Student: The target's only tryptophan lies on a strand within the binding site. The protein is an acylphosphatase from Actinomycetota, and the binder is a nanobody, numbered sequentially along its chain.

Target: MTQRRRVVAHGNVQGVFFRDSTRREAERRGVAGWAENLSDGTVGAVFEGPEADVEAMVEFVRGGPGHSTVDGLDVAVEEPEGLSGFLTR

Starting nanobody: QVQLQESGGGLVQSGGSLRLSCAASRNISSFHEIGWYRQAPGNQRELVASIFDDGILQYVDSVKGRFTISRDIAENTVYLQMNSLNPEDTAVYYCKGTIVFRRVFNSYWGKGTQVTVSS

Modelled complex:
Amino acid sequence: MTQRRRVVAHGNVQGVFFRDSTRREAERRGVAGWAENLSDGTVGAVFEGPEADVEAMVEFVRGGPGHSTVDGLDVAVEEPEGLSGFLTR
Amino acid sequence: QVQLQESGGGLVQSGGSLRLSCAASRNISSFHEIGWYRQAPGNQRELVASIFDDGILQYVDSVKGRFTISRDIAENTVYLQMNSLNPEDTAVYYCKGTIVFRRVFNSYWGKGTQVTVSS
Repeated sequence: MTQRRRVVAHGNVQGVFFRDSTRREAERRGVAGWAENLSDGTVGAVFEGPEADVEAMVEFVRGGPGHSTVDGLDVAVEEPEGLSGFLTR
Repeated sequence: QVQLQESGGGLVQSGGSLRLSCAASRNISSFHEIGWYRQAPGNQRELVASIFDDGILQYVDSVKGRFTISRDIAENTVYLQMNSLNPEDTAVYYCKGTIVFRRVFNSYWGKGTQVTVSS
């Protein structure tokens, strides 16, 4: 069953390969969505896919992808939207 | 109050074109993401195309090269130009806008407009 999670990562998360590392992991798992720099210095991401893979992506970003240091992670459950592929922006 | 109103749906023959409009009650530049979704009978609602606040566009693969999303900030309107339509494009098309405030994302939907493509 397809699940969707939206996350916002806080910390030293921009300019440290967060988005690219997250994209690579999502592509490896077949998880759709995107990762984006937000104007307040955080990184947002959306993950859509099987529940186990989406949960794995949330834990992947909690661990600080790339050279990032994640001090906190906001997680929200959302309704799936039929996404395919994974973007960085 | 955020309101989105779709228009431009209708019946069209296969190979034809339609242009959908989504009029917004607030400045469309204030949406984090705004775009078009569709739902065919018996299916889940799916993304068609969207525009992010930085101008980046997103399309589902099945519409690339045929559909074009655009916006007119002065008219507070988002458009979906649909060319080379086929019966598989038949659906109710919805406009959706997402606003972020203090890291909370809220989504707003229009009521939808029917597009029917006959063979």

Tutor: All structures and outcomes here are computed predictions of binding, with nothing measured. Initially, binder F52 rests against that tryptophan, W34, and target R89, which forms salt bridges with binder D53 and D54. Target E81 meets binder Y37, L47 and K96.

Student: How does H32R/D54E compare with the start?

Tutor: It ranks worse. Originally, H32 in CDR1 hydrogen-bonds to target E36, and D54 in CDR2 pairs with target R89. The mutant has no reliable pose. Longer side chains may overshoot these partners, but either substitution could be responsible.

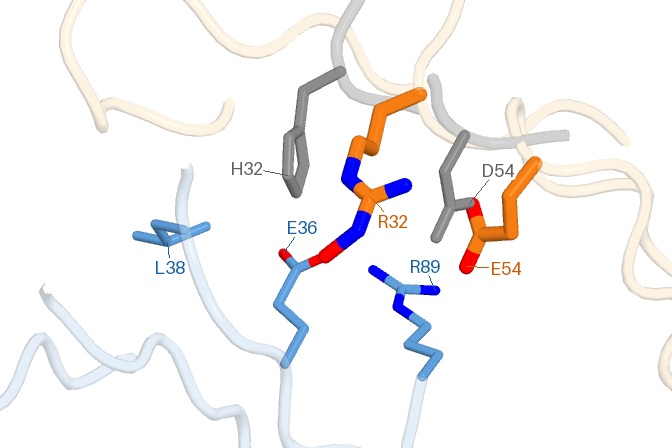
H32R/D54E near target E36, L38 and R89, with old side chains gray, new ones orange and target residues blue. Each close-up shows one of several predicted models, with close polar atoms joined by dashes; only those that persist from model to model count as bonds in the text.

Student: What about F52V/K96A?

Tutor: This also ranks worse than the start, and its placement is uncertain. Valine removes the CDR2 ring lying against target W34 and R89, while alanine removes the CDR3 charge paired with target E81. Those losses plausibly outweigh any relief from K96 sitting near the positive target R4.

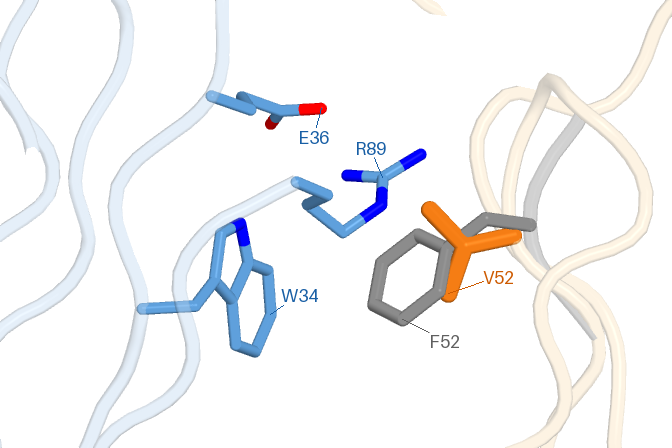
F52V overlaid on the starting pose, beside target W34, E36 and R89.

Student: And Q58R/V100R?

Tutor: It ranks far better and becomes the current lead. In CDR2, R58 lies against target L87, as glutamine did. In CDR3, V100 had no stable partner, whereas R100 reaches target L38 and forms a salt bridge with D40. Binder R103 shifts from target V8 and D40 toward D74. The new reach looks useful, though the substitutions arrive together.

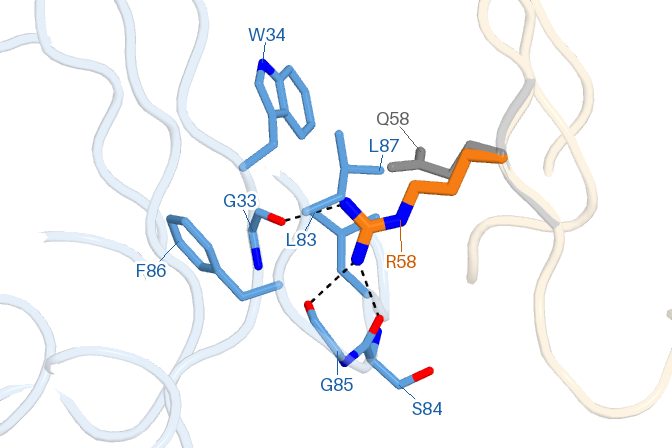
Q58R beside target W34, L87 and the L83 to G85 loop.

Student: What does R100N do on that background?

Tutor: The mutant ranks far worse. Short, neutral asparagine only grazes target L38 and loses the D40 salt bridge, and binder R103 no longer packs against target D74. This suggests that arginine's length, charge or both matter here.

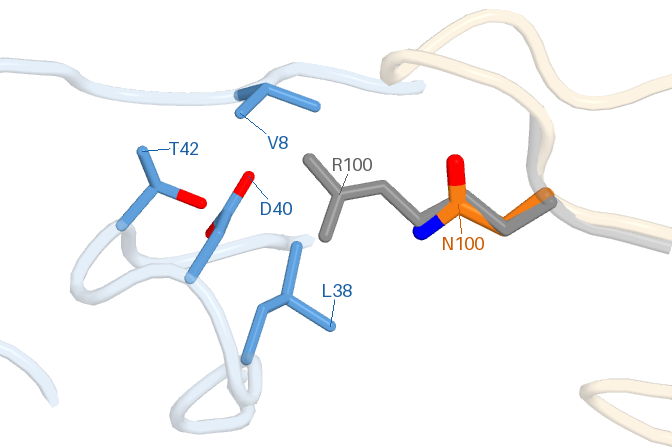
R100N with target V8, L38, D40 and T42.

Student: How does R103Y fare?

Tutor: Worse than the current lead. This CDR3 arginine hydrogen-bonds to target H10 and pairs with D74. Tyrosine still leans on H10 but makes neither polar interaction, which may explain the drop.

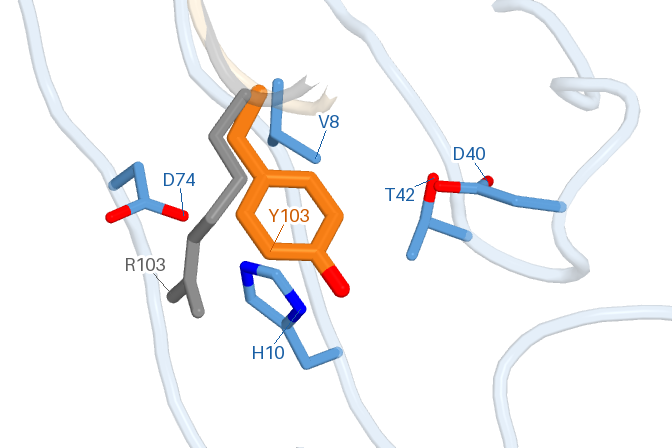
R103Y with target V8, H10 and D74.

Student: Where does R100L/F105K land?

Tutor: It ranks far worse, with no dependable pose. Leucine cannot pair with target D40. Elsewhere in CDR3, F105 lay against target R6 and L38, so lysine would put a positive charge near an arginine. Either could hurt.

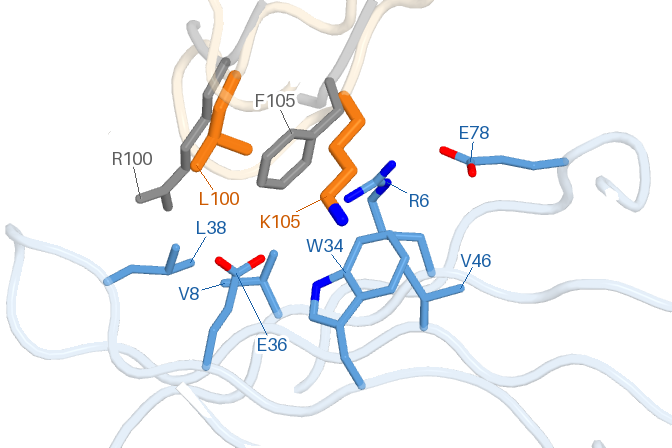
F105K/R100L overlaid on the lead's pose, near target R6, V8 and L38.

Student: Suppose CDR2 takes F52L/R58I?

Tutor: That ranks far worse too. The lead has F52 against target W34 and R89, and R58 along L87, but the mutant cannot be placed confidently. Branched hydrocarbons may be poor replacements for a flat ring or a long polar side chain.

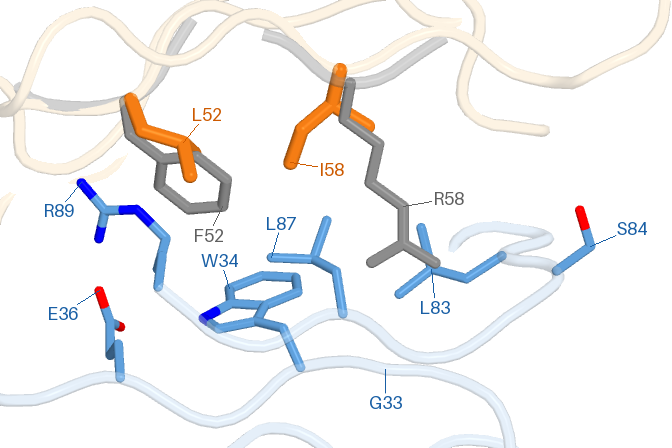
R58I/F52L overlaid on the lead's pose, near target W34, L87 and R89.

Student: And R58Q/R100L?

Tutor: The pair ranks worse. Q58 only brushes target W34, L83 and L87. L100 keeps contact with target L38 but lacks the D40 salt bridge, and binder R103 stops packing against target D74. Hydrophobic contact with L38 apparently cannot make up for losing both arginines.

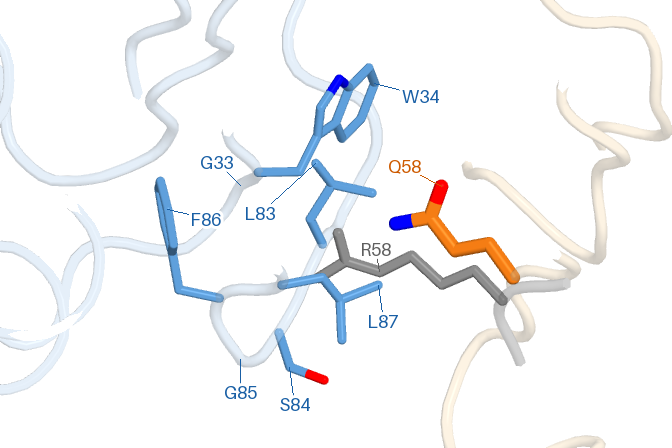
R58Q beside target W34, L83 and L87.

Student: What happens with I56F/R103Y?

Tutor: It ranks better and takes over as the current lead. In CDR2, I56 hardly reached target R89, while F56 covers both L87 and R89. Y103 gives up arginine's polar interactions and sits against target V8 and H10. Binder framework residue L47 also gains a backbone hydrogen bond to target G82. Since R103Y alone ranks worse, F56 probably drives the gain, although it is not tested alone.

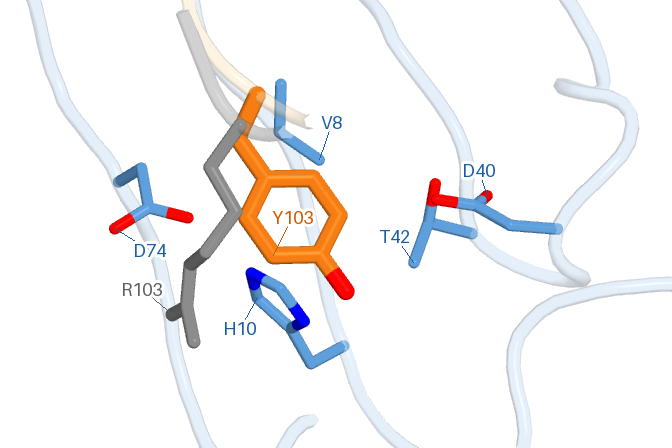
R103Y near target V8, H10 and D74.

Student: Does F101V change anything?

Tutor: The ranking is about the same, so the lead keeps F101. Neither side chain at this CDR3 position holds a lasting contact with the target, which fits the outcome.

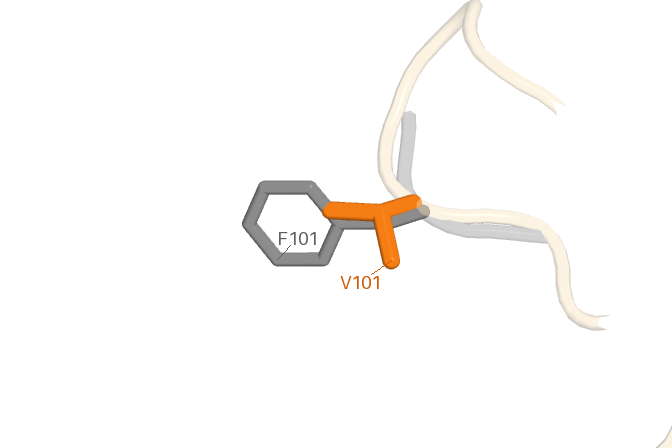
F101V, with no target residue near enough to draw.

Student: How about F56L/R100L?

Tutor: This ranks far worse and yields no trustworthy pose. It removes both the ring covering target L87 and R89 and the charge paired with target D40, so their separate costs are unknown.

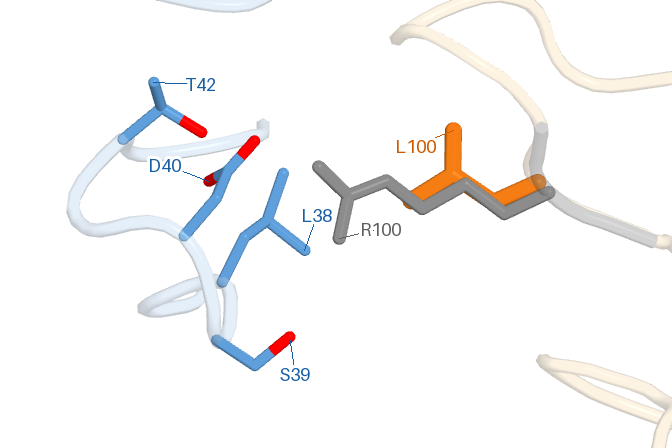
R100L overlaid on the lead's pose, near target L38, S39, D40 and T42.

Student: And R100K/Y103H?

Tutor: Worse than the current lead. Lysine preserves the contacts with target L38 and D40. The smaller H103 keeps target H10 but loses V8, which binder F105 picks up, and the backbone bond from binder L47 to target G82 disappears. Reduced coverage by residue 103 may be the cost, but lysine could also be a poorer partner than arginine.

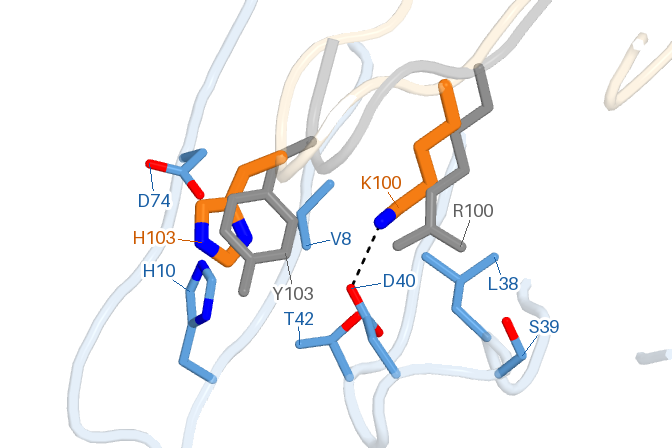
Y103H/R100K near target V8, H10, L38 and D40.

Student: What comes of E33D, in CDR1?

Tutor: It ranks better, and D33 joins the current lead. The acidic side chain is shorter, yet both versions just skim target W34. The contacts do not explain the improvement.

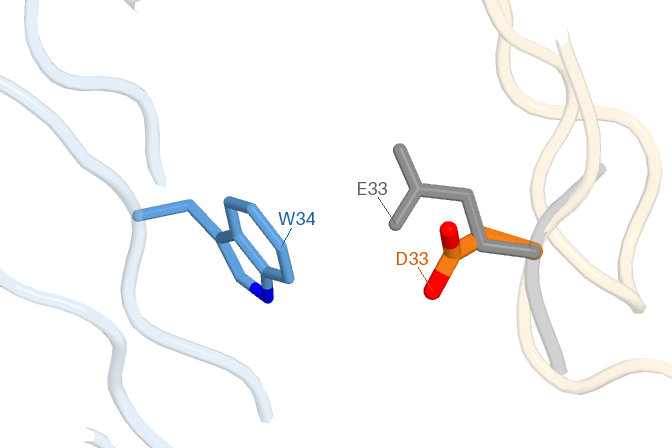
E33D beside target W34.

Student: And I28V, in the same loop?

Tutor: It ranks roughly level, and I28 stays. Neither residue engages the target consistently. Binder K96 is no longer close to the like charge of target R6, without evident benefit.

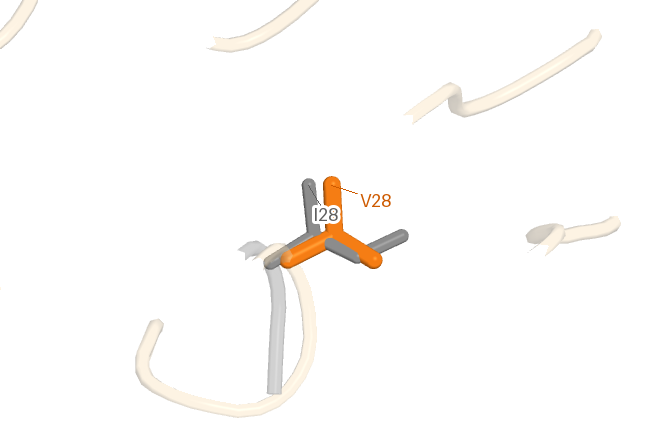
I28V, with no target residue close enough to show.

Student: How does F56I/R58L compare?

Tutor: It ranks far worse. In the current lead, R58 lies along target L87 and hydrogen-bonds to the backbone of G33, S84 and G85. Leucine cannot donate those bonds and loses steady contact, while I56 gives up L87 and scarcely reaches R89. Binder L47 loses target G82, and framework W109 loses target E81. New contacts with target E36, H10 and D74 apparently do not compensate.

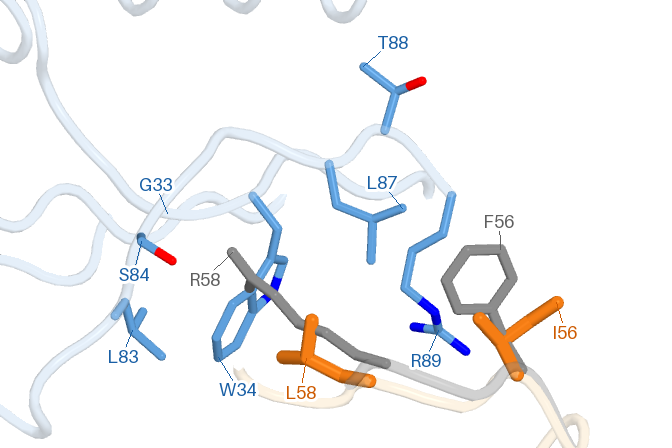
R58L/F56I near target G33, S84, L87 and R89.

Student: What about D33A/F105Q?

Tutor: The mutant ranks far worse, with its pose unresolved. Alanine removes the acid beside target W34, and glutamine removes the ring against target R6. An aromatic face suits arginine's flat charged group, but the loss cannot be pinned on F105Q alone.

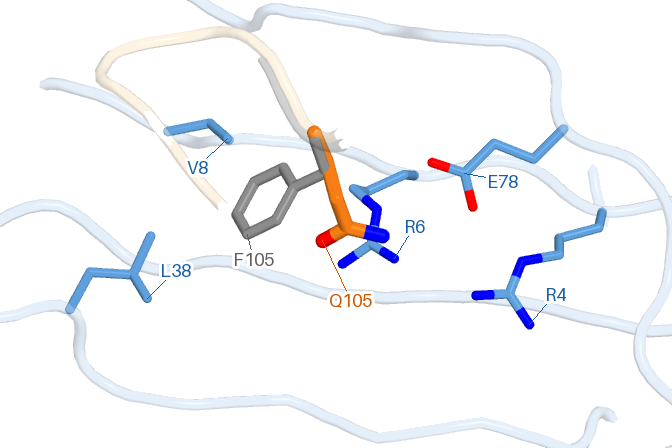
F105Q overlaid on the lead's pose, near target R4, R6 and V8.

Student: And T98W, in CDR3?

Tutor: It ranks far worse. Threonine only grazed target R6, whereas tryptophan presses against R6, E78 and E81 and hydrogen-bonds to E81. However, binder L47 loses its backbone bond to target G82, and binder K96 is no longer near target R4 and R6. The bulky ring may displace the surrounding interface, so extra contacts need not mean a better fit.

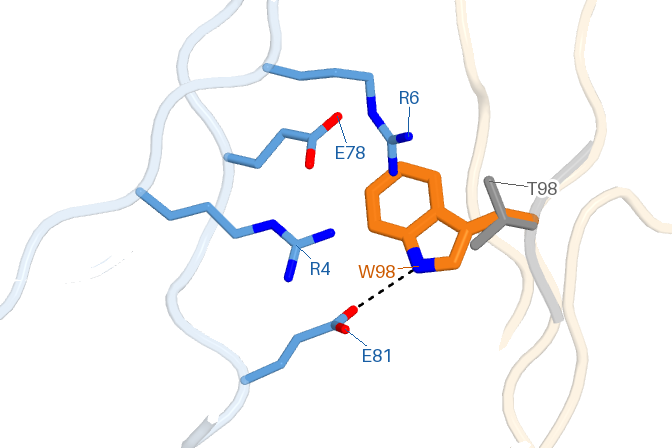
T98W with target R4, R6, E78 and E81.

Student: Which design comes out best overall?

Tutor: The one carrying E33D/I56F/Q58R/V100R/R103Y. It ranks far better than the start, and its predicted interface is confident.

Its sequence is: QVQLQESGGGLVQSGGSLRLSCAASRNISSFHDIGWYRQAPGNQRELVASIFDDGFLRYVDSVKGRFTISRDIAENTVYLQMNSLNPEDTAVYYCKGTIRFRYVFNSYWGKGTQVTVSS

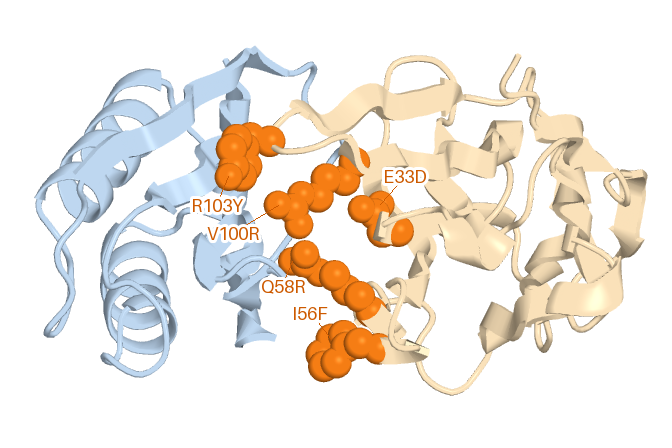
The final complex, with the target pale blue, the binder pale orange and side chains that differ from the start as orange spheres.

Student: So what does this target want from a binder?

Tutor: The predictions favor aromatic rings at binder positions 52 and 56, covering target W34, L87 and R89, with aspartates at 53 and 54 pairing with R89. They favor arginine at 58 to reach the target backbone around S84, and arginine at 100 to span target L38 and pair with D40. Aspartate is preferred to glutamate at 33.

The best design also holds target E81 through Y37, L47, K96 and W109, bonds H32 to target E36, and sets F105 against target R6. Y103 covers target V8 and H10, though it appears in an improved design only alongside F56. Much of this rests on paired substitutions or untested contacts, so individual roles remain inferences.

Positions 28 and 101 tolerate valine. The predictions argue against a bulky ring at 98, a short neutral residue at 100, and combinations that strip away the interface's aromatic rings or arginines.